A methionine lay at the centre of the binding site on this target, a bacterial nucleotidyltransferase family protein, with acidic side chains to one side and a hydrophobic patch to the other.

Target sequence: MRPSSRVAQVCQLLNAEEARYLVVGAIAMQLWGTTRATRDIDILIDPTLENADRVLRALGHLPVGVAAEFTAADIVSRGVTMIGDTPNVDILTRAWNLQWCDAERDIAVFTIDGVAVPTVSLRSLIESKRTGRLQDLADIQVLEELQRLAGKP

Starting minibinder, 63 residues: QIDGLDAPIAADMFDAFLDYGYNPSWSDEEAYDRFYKYMSLNGINPTAEEIKAAFYRLKRERQ

Predicted structure:
């Protein structure tokens, strides 16, 4: 299965549960036009118990069923919960400096294989990379150039 | 403390990471990148240097 097909598969499951989430991390970098390689799908979620339950129900349909080992309380009490399934899905309740309440106010929606893929804006993606790590600083430079060329956040 | 982290907390977090966030087919660099995400979002005030040192130390101790 193509990597983009795995992203669409995960988002289709999440959308069916009406989960509130935004794709972040390396997949968001790819969607905005970079060539970042990744093995993981990172999602930033609205950190409520109700929404975490929707997310876990969706991911419970992945082939291994790893999500069944977690509760909504587990999700909301942690910054990240790693669902080591196929594909790997990481559930973030904060993306370093980026909070859900700020990220949801300015989003992009891509379409992959007919599936809506709600994704952080370029501005929010840049904010999530302000960690001080050299790799993240390099990513910011690439994203800022994309933002300049597009004339959009 | 392990490399600037509380040793029992870092060890417990590493073991949880091994259960759910780790794939043995990954290179050390790939595994470190995921451990960085895990620790930086779930840990208490660790720097990138502290997380890197903890990863390699804890991995060595469990060989």
């Amino acid at each position: 299965m193509r990597p983009s097909s795995r992203v669409a598969q995960v988002c289709q499951l999440l959308n069916a549960e009406e989960a509130r989430y935004l794709v972040v991390g390396a997949i968001a970098m790819q969607l905005w036009g970079t060539t970042r390689a990744t093995r993981d799908i990172d999602i930033l979620i609205d950190p409520t118990l109700e929404n975490a339950d929707r997310v876990l129900r969706a991911l419970g349909h992945l082939p291994v069923g790893v999500a069944a080992e977690f509760t909504a309380a587990d999700i909301v009490s942690r910054g990240v919960t790693m669902i080591g399934d196929t594909p790997n899905v990481d559930i973030l309740t904060r993306a370093w400096n980026l909070q859900w309440c700020d990220a949801e106010r300015d989003i992009a929606v891509f379409t992959i294989d007919g599936v809506a893929v709600p994704t952080v804006s370029l501005r929010s993606l840049i904010e999530s990379k302000r960690t001080g790590r050299l790799q993240d600083l390099a990513d910011i430079q690439v994203l800022e150039e994309l933002q300049r060329l597009a004339g959009k956040p | 403390q392990i490399d600037g982290l509380d040793a029992p907390i870092a060890a417990d977090m590493f073991d949880a990471f091994l259960d759910y966030g780790y794939n043995p087919s990954w290179s050390d660099e790939e595994a470190y990148d995921r451990f960085y995400k895990y620790m930086s979002l779930n840990g208490i005030n660790p720097t990138a240097e502290e997380i890197k040192a903890a990863f390699y130390r804890l991995k060595r101790e469990r060989q």

That methionine, the target's M82, sat on a strand and met F17 from the binder's first helix and R34, K37 and Y38 from its second. Each trial mutated the parent, meaning the best binder so far, and only improvements were carried forward. All structures and binding effects were computed, not measured, and may be mistaken.

## Trial 1: positions 37 and 38

K to W at position 37 and Y to V at position 38 produced much looser predicted binding than the parent. On the second helix, K37 had formed salt bridges with the target's D40, D42 and D90, and Y38 had rested against its M82. The variant could not be placed reliably, plausibly because tryptophan offered those acids no countercharge and valine had less reach.

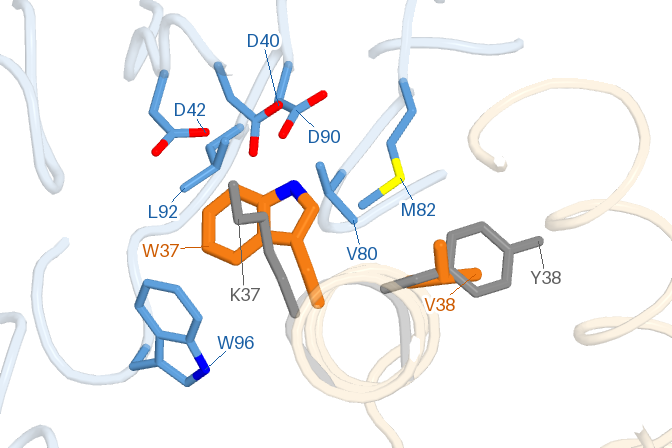
K to W at position 37 and Y to V at position 38, overlaid on the parent's pose, with old side chains gray, new ones orange and target residues, including D42, M82 and D90, blue. Each close-up shows one of several predicted models, with close polar atoms joined by dashes; the text counts only contacts that most of the models share.

## Trial 2: positions 20, 32 and 36

With Y to I at position 20, Y to D at position 32 and Y to E at position 36 introduced, predicted affinity fell sharply. Y20, on the first helix, had hydrogen-bonded to the target's E69 and leaned on its F70. Y36 had lain against target R133, which Y32 only grazed. No dependable pose remained, suggesting that the replacements could not compensate for the lost rings.

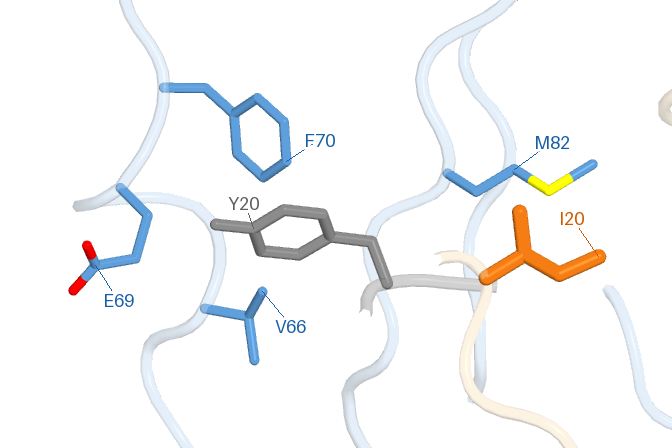
Y to I at position 20, beside target V66, E69 and F70.

## Trial 3: positions 22 and 36

Under Y to F at position 22 and Y to W at position 36, computed affinity held steady. Loop position 22 made no lasting target contact with either ring. The larger W36 kept the contact with target R133 and added W96 and T131, but the pair brought no net gain and was set aside.

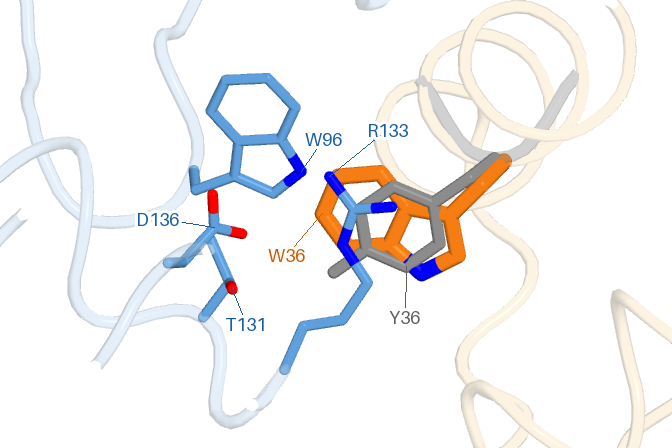
Y to W at position 36, beside target W96, T131 and R133.

## Trial 4: positions 19 and 36

D to R at position 19 and Y to W at position 36 produced tighter predicted binding, and the variant became the parent. Where D19 had made no steady contact, R19 formed a salt bridge with the target's E69, and neighbouring Y20 settled against target V66 and E69. W36 repeated its broader packing. Comparison with trial 3 pointed to the new charge pair, although R19 was never tested alone.

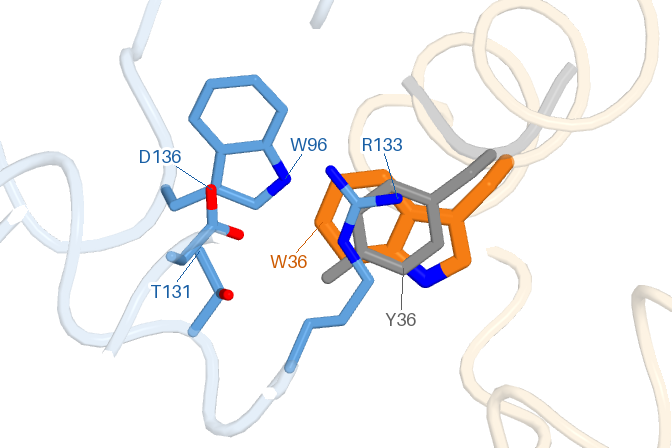
Y to W at position 36, with target W96, T131, R133 and D136.

## Trial 5: positions 20 and 33

With Y to V at position 20 and D to K at position 33 introduced, modelled affinity fell steeply. The binder shifted, and V20 met the target's R78 and M82 instead of V66, E69 and F70. Charge reversal at position 33 removed a salt bridge to target R133. Either loss could have unseated the binder.

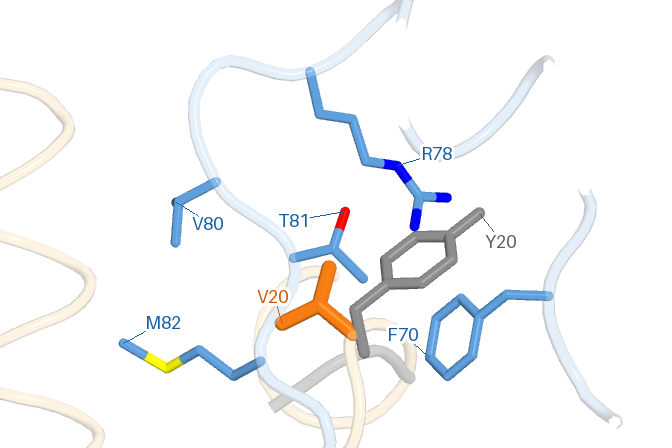
Y to V at position 20 near target F70, R78 and M82, with the parent overlaid on the new pose.

## Trial 6: positions 34 and 40

Under R to Y at position 34 and S to K at position 40, expected affinity went far down. R34 had paired with the target's D40 and D90, and S40 had hydrogen-bonded to its W96. No trustworthy pose emerged; neutral tyrosine probably served the acids poorly, and lysine may have been too long for the serine's place.

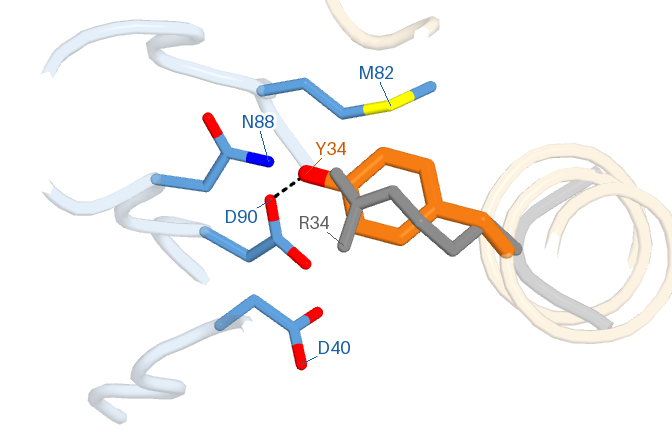
R to Y at position 34, beside target D40, M82 and D90.

## Trial 7: positions 17 and 42

F to I at position 17 and N to T at position 42 produced far looser computed binding. I17 only brushed the target's M82, on which the phenyl ring had rested. T42 lost the asparagine's hydrogen bonds to the backbone of target G79 and V80, perhaps because its hydroxyl could not reach as far as the amide.

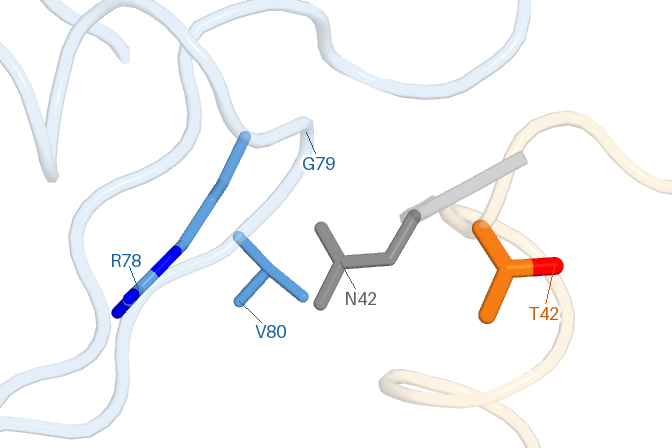
N to T at position 42, beside target R78, G79 and V80.

## Trial 8: positions 30 and 38

With E to D at position 30 and Y to F at position 38 introduced, predicted affinity held steady, and the parent was retained. The shorter acid still paired with the target's R39, and the ring still lay on its M82. Charge and aromatic surface apparently mattered more here than exact length or the hydroxyl.

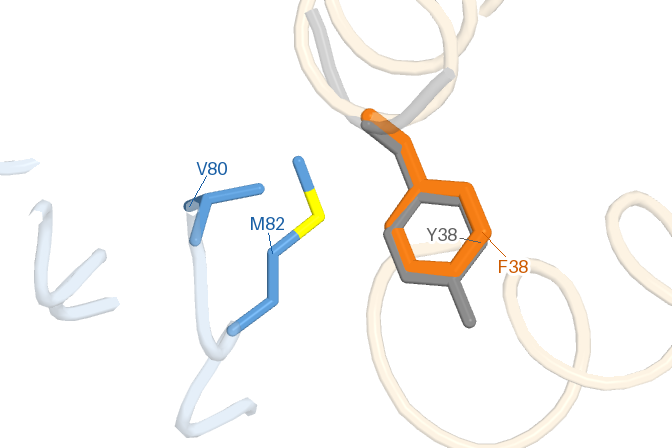
Y to F at position 38, beside target V80 and M82.

## Trial 9: positions 21 and 37

Under G to Y at position 21 and K to F at position 37, modelled affinity went down sharply. G21 had lightly touched the target's M82, possibly leaving little room for a ring. The variant had no reliable pose and, as in trial 1, lacked the lysine that had answered the target's aspartates, a likely shared cause.

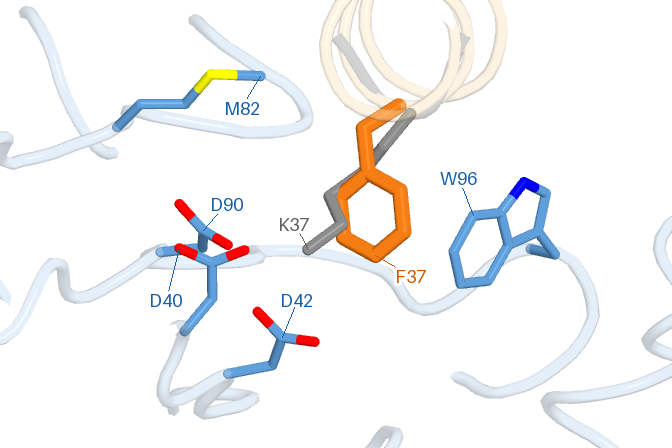
K to F at position 37, beside target D40, D42 and D90.

## Trial 10: positions 20 and 36

Y to H at position 20 and W to N at position 36 produced much weaker predicted binding. The parent's rings had covered opposite flanks of the target, Y20 around F70 and W36 around R133. Smaller, more polar side chains presumably offered too little packing surface, though the variant's placement was too uncertain to tell.

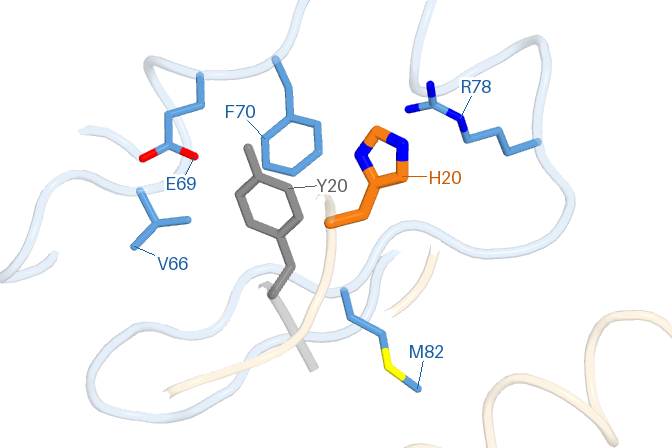
Y to H at position 20, beside target V66, E69 and F70.

## Trial 11: positions 19 and 41

With R to K at position 19 and L to I at position 41 introduced, computed affinity stayed level, and neither was kept. K19 preserved the salt bridge to the target's E69. I41, like leucine, occupied the target patch around V80, L92 and W96 and hydrogen-bonded through its backbone to R94. Similar chemistry seemed sufficient at both positions.

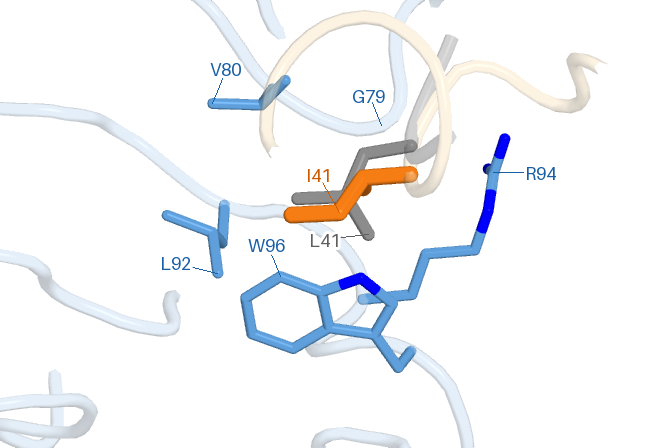
L to I at position 41, beside target V80, L92 and W96.

## Trial 12: positions 26 and 40

Under W to Y at position 26 and S to T at position 40, predicted affinity went up, giving a new parent. Loop residue Y26 still lay against the target's R39 and added hydrogen bonds to its D40 and N88, partners suited to a hydroxyl. T40 kept the bond to target W96. The binder's S25 gained hydrogen bonding to target R39, while K37 lost its salt bridge to target D40. The loop's new bonds were a plausible explanation, but neither mutation was isolated.

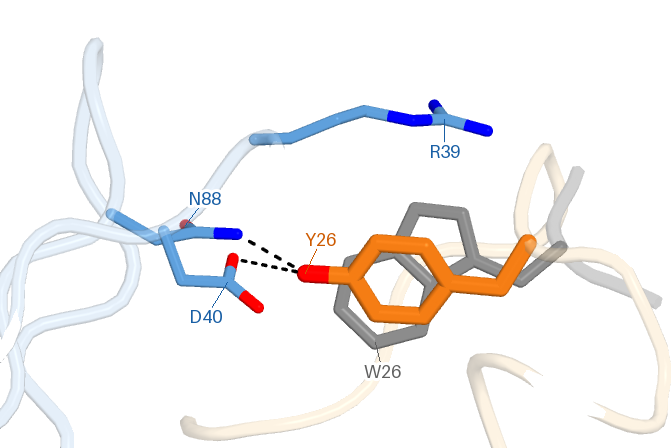
W to Y at position 26, beside target R39, D40 and N88.

## Trial 13: positions 38 and 41

Y to W at position 38 and L to D at position 41 produced far looser modelled binding. No convincing pose was found. Burying aspartate where leucine had met the target's V80 and L92 would probably be costly, and tryptophan may have crowded its M82.

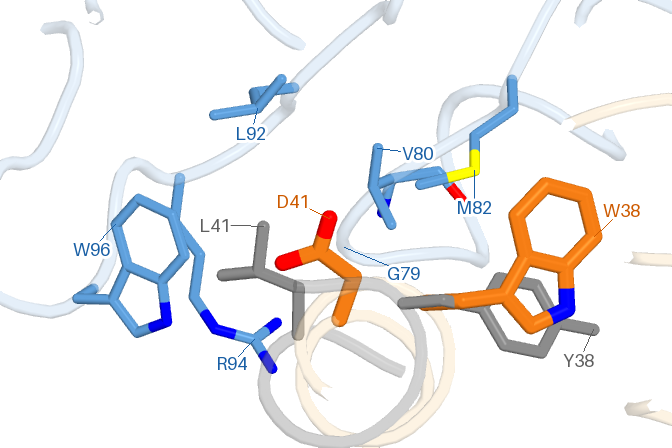
L to D at position 41 and Y to W at position 38, overlaid on the parent's pose near target V80, M82 and L92.

## Trial 14: positions 19 and 21

With R to N at position 19 and G to F at position 21 introduced, expected affinity fell greatly. Neutral N19 lost the salt bridge to the target's E69, and F21 found no lasting partner. Between them, Y20 lost its hold on target V66 and E69, suggesting a wider disturbance at this end of the first helix.

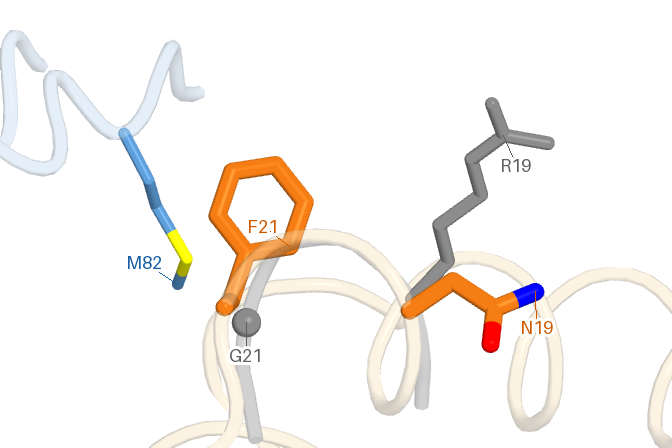
R to N at position 19 and G to F at position 21 near target M82, with the parent overlaid on the new pose.

## Trial 15: positions 11, 12 and 39

Under A to S at position 11, D to R at position 12 and M to L at position 39, computed affinity went up, and all were carried forward. None of these helical positions steadily touched the target before or after, and the binder's L41 lost its packing against target R94. The contacts did not explain the gain.

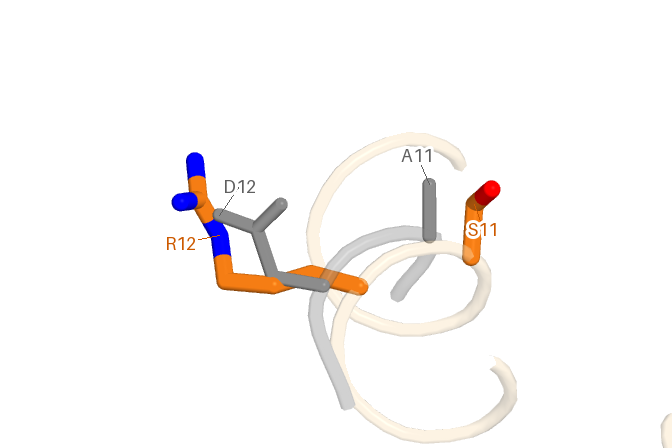
A to S at position 11 and D to R at position 12, with no target residue near enough to draw.

## Trial 16: positions 16 and 46

A to V at position 16 and P to A at position 46 produced tighter predicted binding, and both entered the parent. Neither position, in the first helix and a loop respectively, held a target contact before or after. The binder's A48, on the third helix, regained its starting contact with target R133, so the effect may have been indirect.

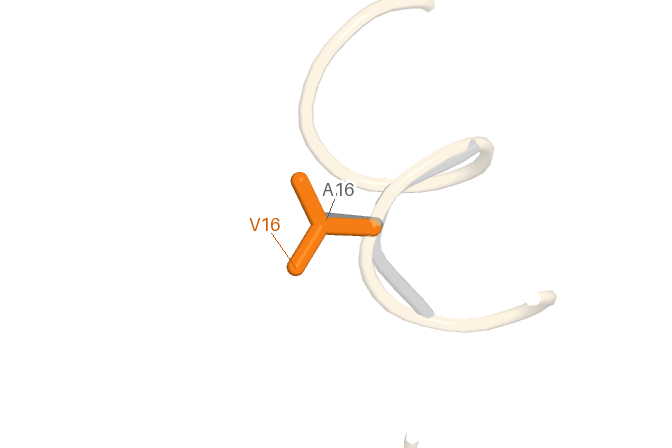
A to V at position 16, with no target residue close enough to show.

## Trial 17: positions 38 and 41

With Y to F at position 38 and L to S at position 41 introduced, modelled affinity fell. F38 stayed on the target's M82, but S41 touched only V80 of the broad target patch that leucine had covered, and the backbone bond to R94 disappeared. Since F38 had been tolerated in trial 8, the small, polar serine was the likelier cause.

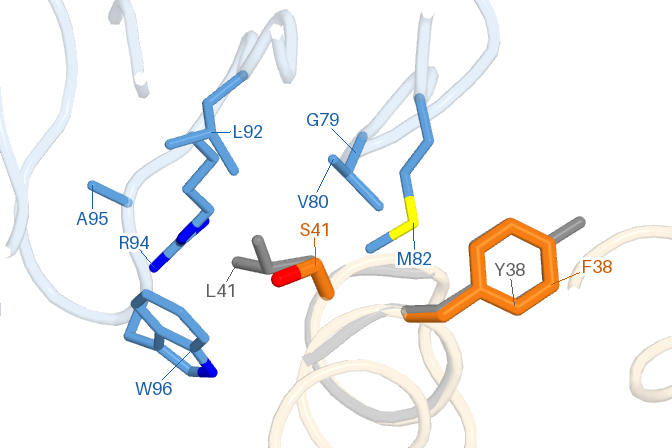
L to S at position 41 and Y to F at position 38, beside target V80, M82, L92 and W96.

## Trial 18: positions 25 and 52

Under S to E at position 25 and K to R at position 52, predicted affinity held steady, and the parent stood. E25 only skimmed the target's R39, to which serine had hydrogen-bonded, suggesting that this bond was dispensable. Position 52, on the third helix, made no steady contact either way.

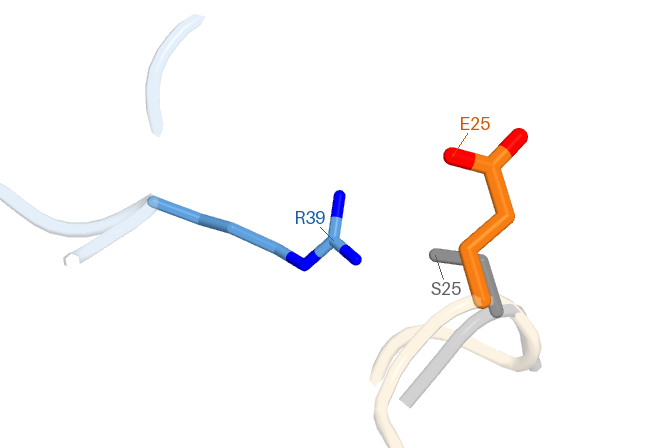
S to E at position 25, beside target R39.

## The design and its interface

The best design came from trial 16 and combined the mutations of trials 4, 12, 15 and 16. Its predicted binding was far tighter than that of the starting minibinder.

Final sequence: QIDGLDAPIASRMFDVFLRYGYNPSYSDEEAYDRFWKYLTLNGINATAEEIKAAFYRLKRERQ

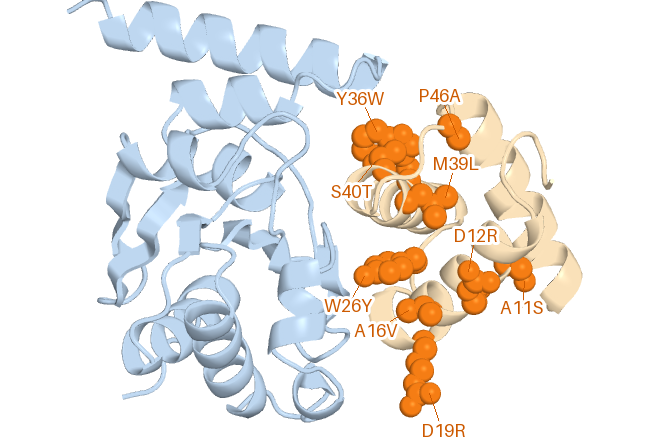
The whole final complex, with the target pale blue, the binder pale orange and side chains that differ from the start as orange spheres.

The predictions favored a second helix that presented positive R34 and K37 to the target's aspartates, and acids at positions 30 and 33 to its R39 and R133. Around the target's M82 they favored F17 and either tyrosine or phenylalanine at position 38, with leucine or isoleucine at position 41 for the adjoining hydrophobic patch and N42 for the target's backbone. On the flanks, they favored a positive residue at position 19 and tyrosine at position 20 near target E69, tyrosine at position 26 near target D40 and N88, an aromatic ring at position 36, and a small hydroxyl side chain at position 40 beside target W96.

They disfavored variants that put rings in place of the central positive charges or of G21, shrank the aromatic side chains at positions 17 and 20, reversed the charge at position 33, or made position 41 polar. Because mutations always came in groups, each of these preferences remained an inference.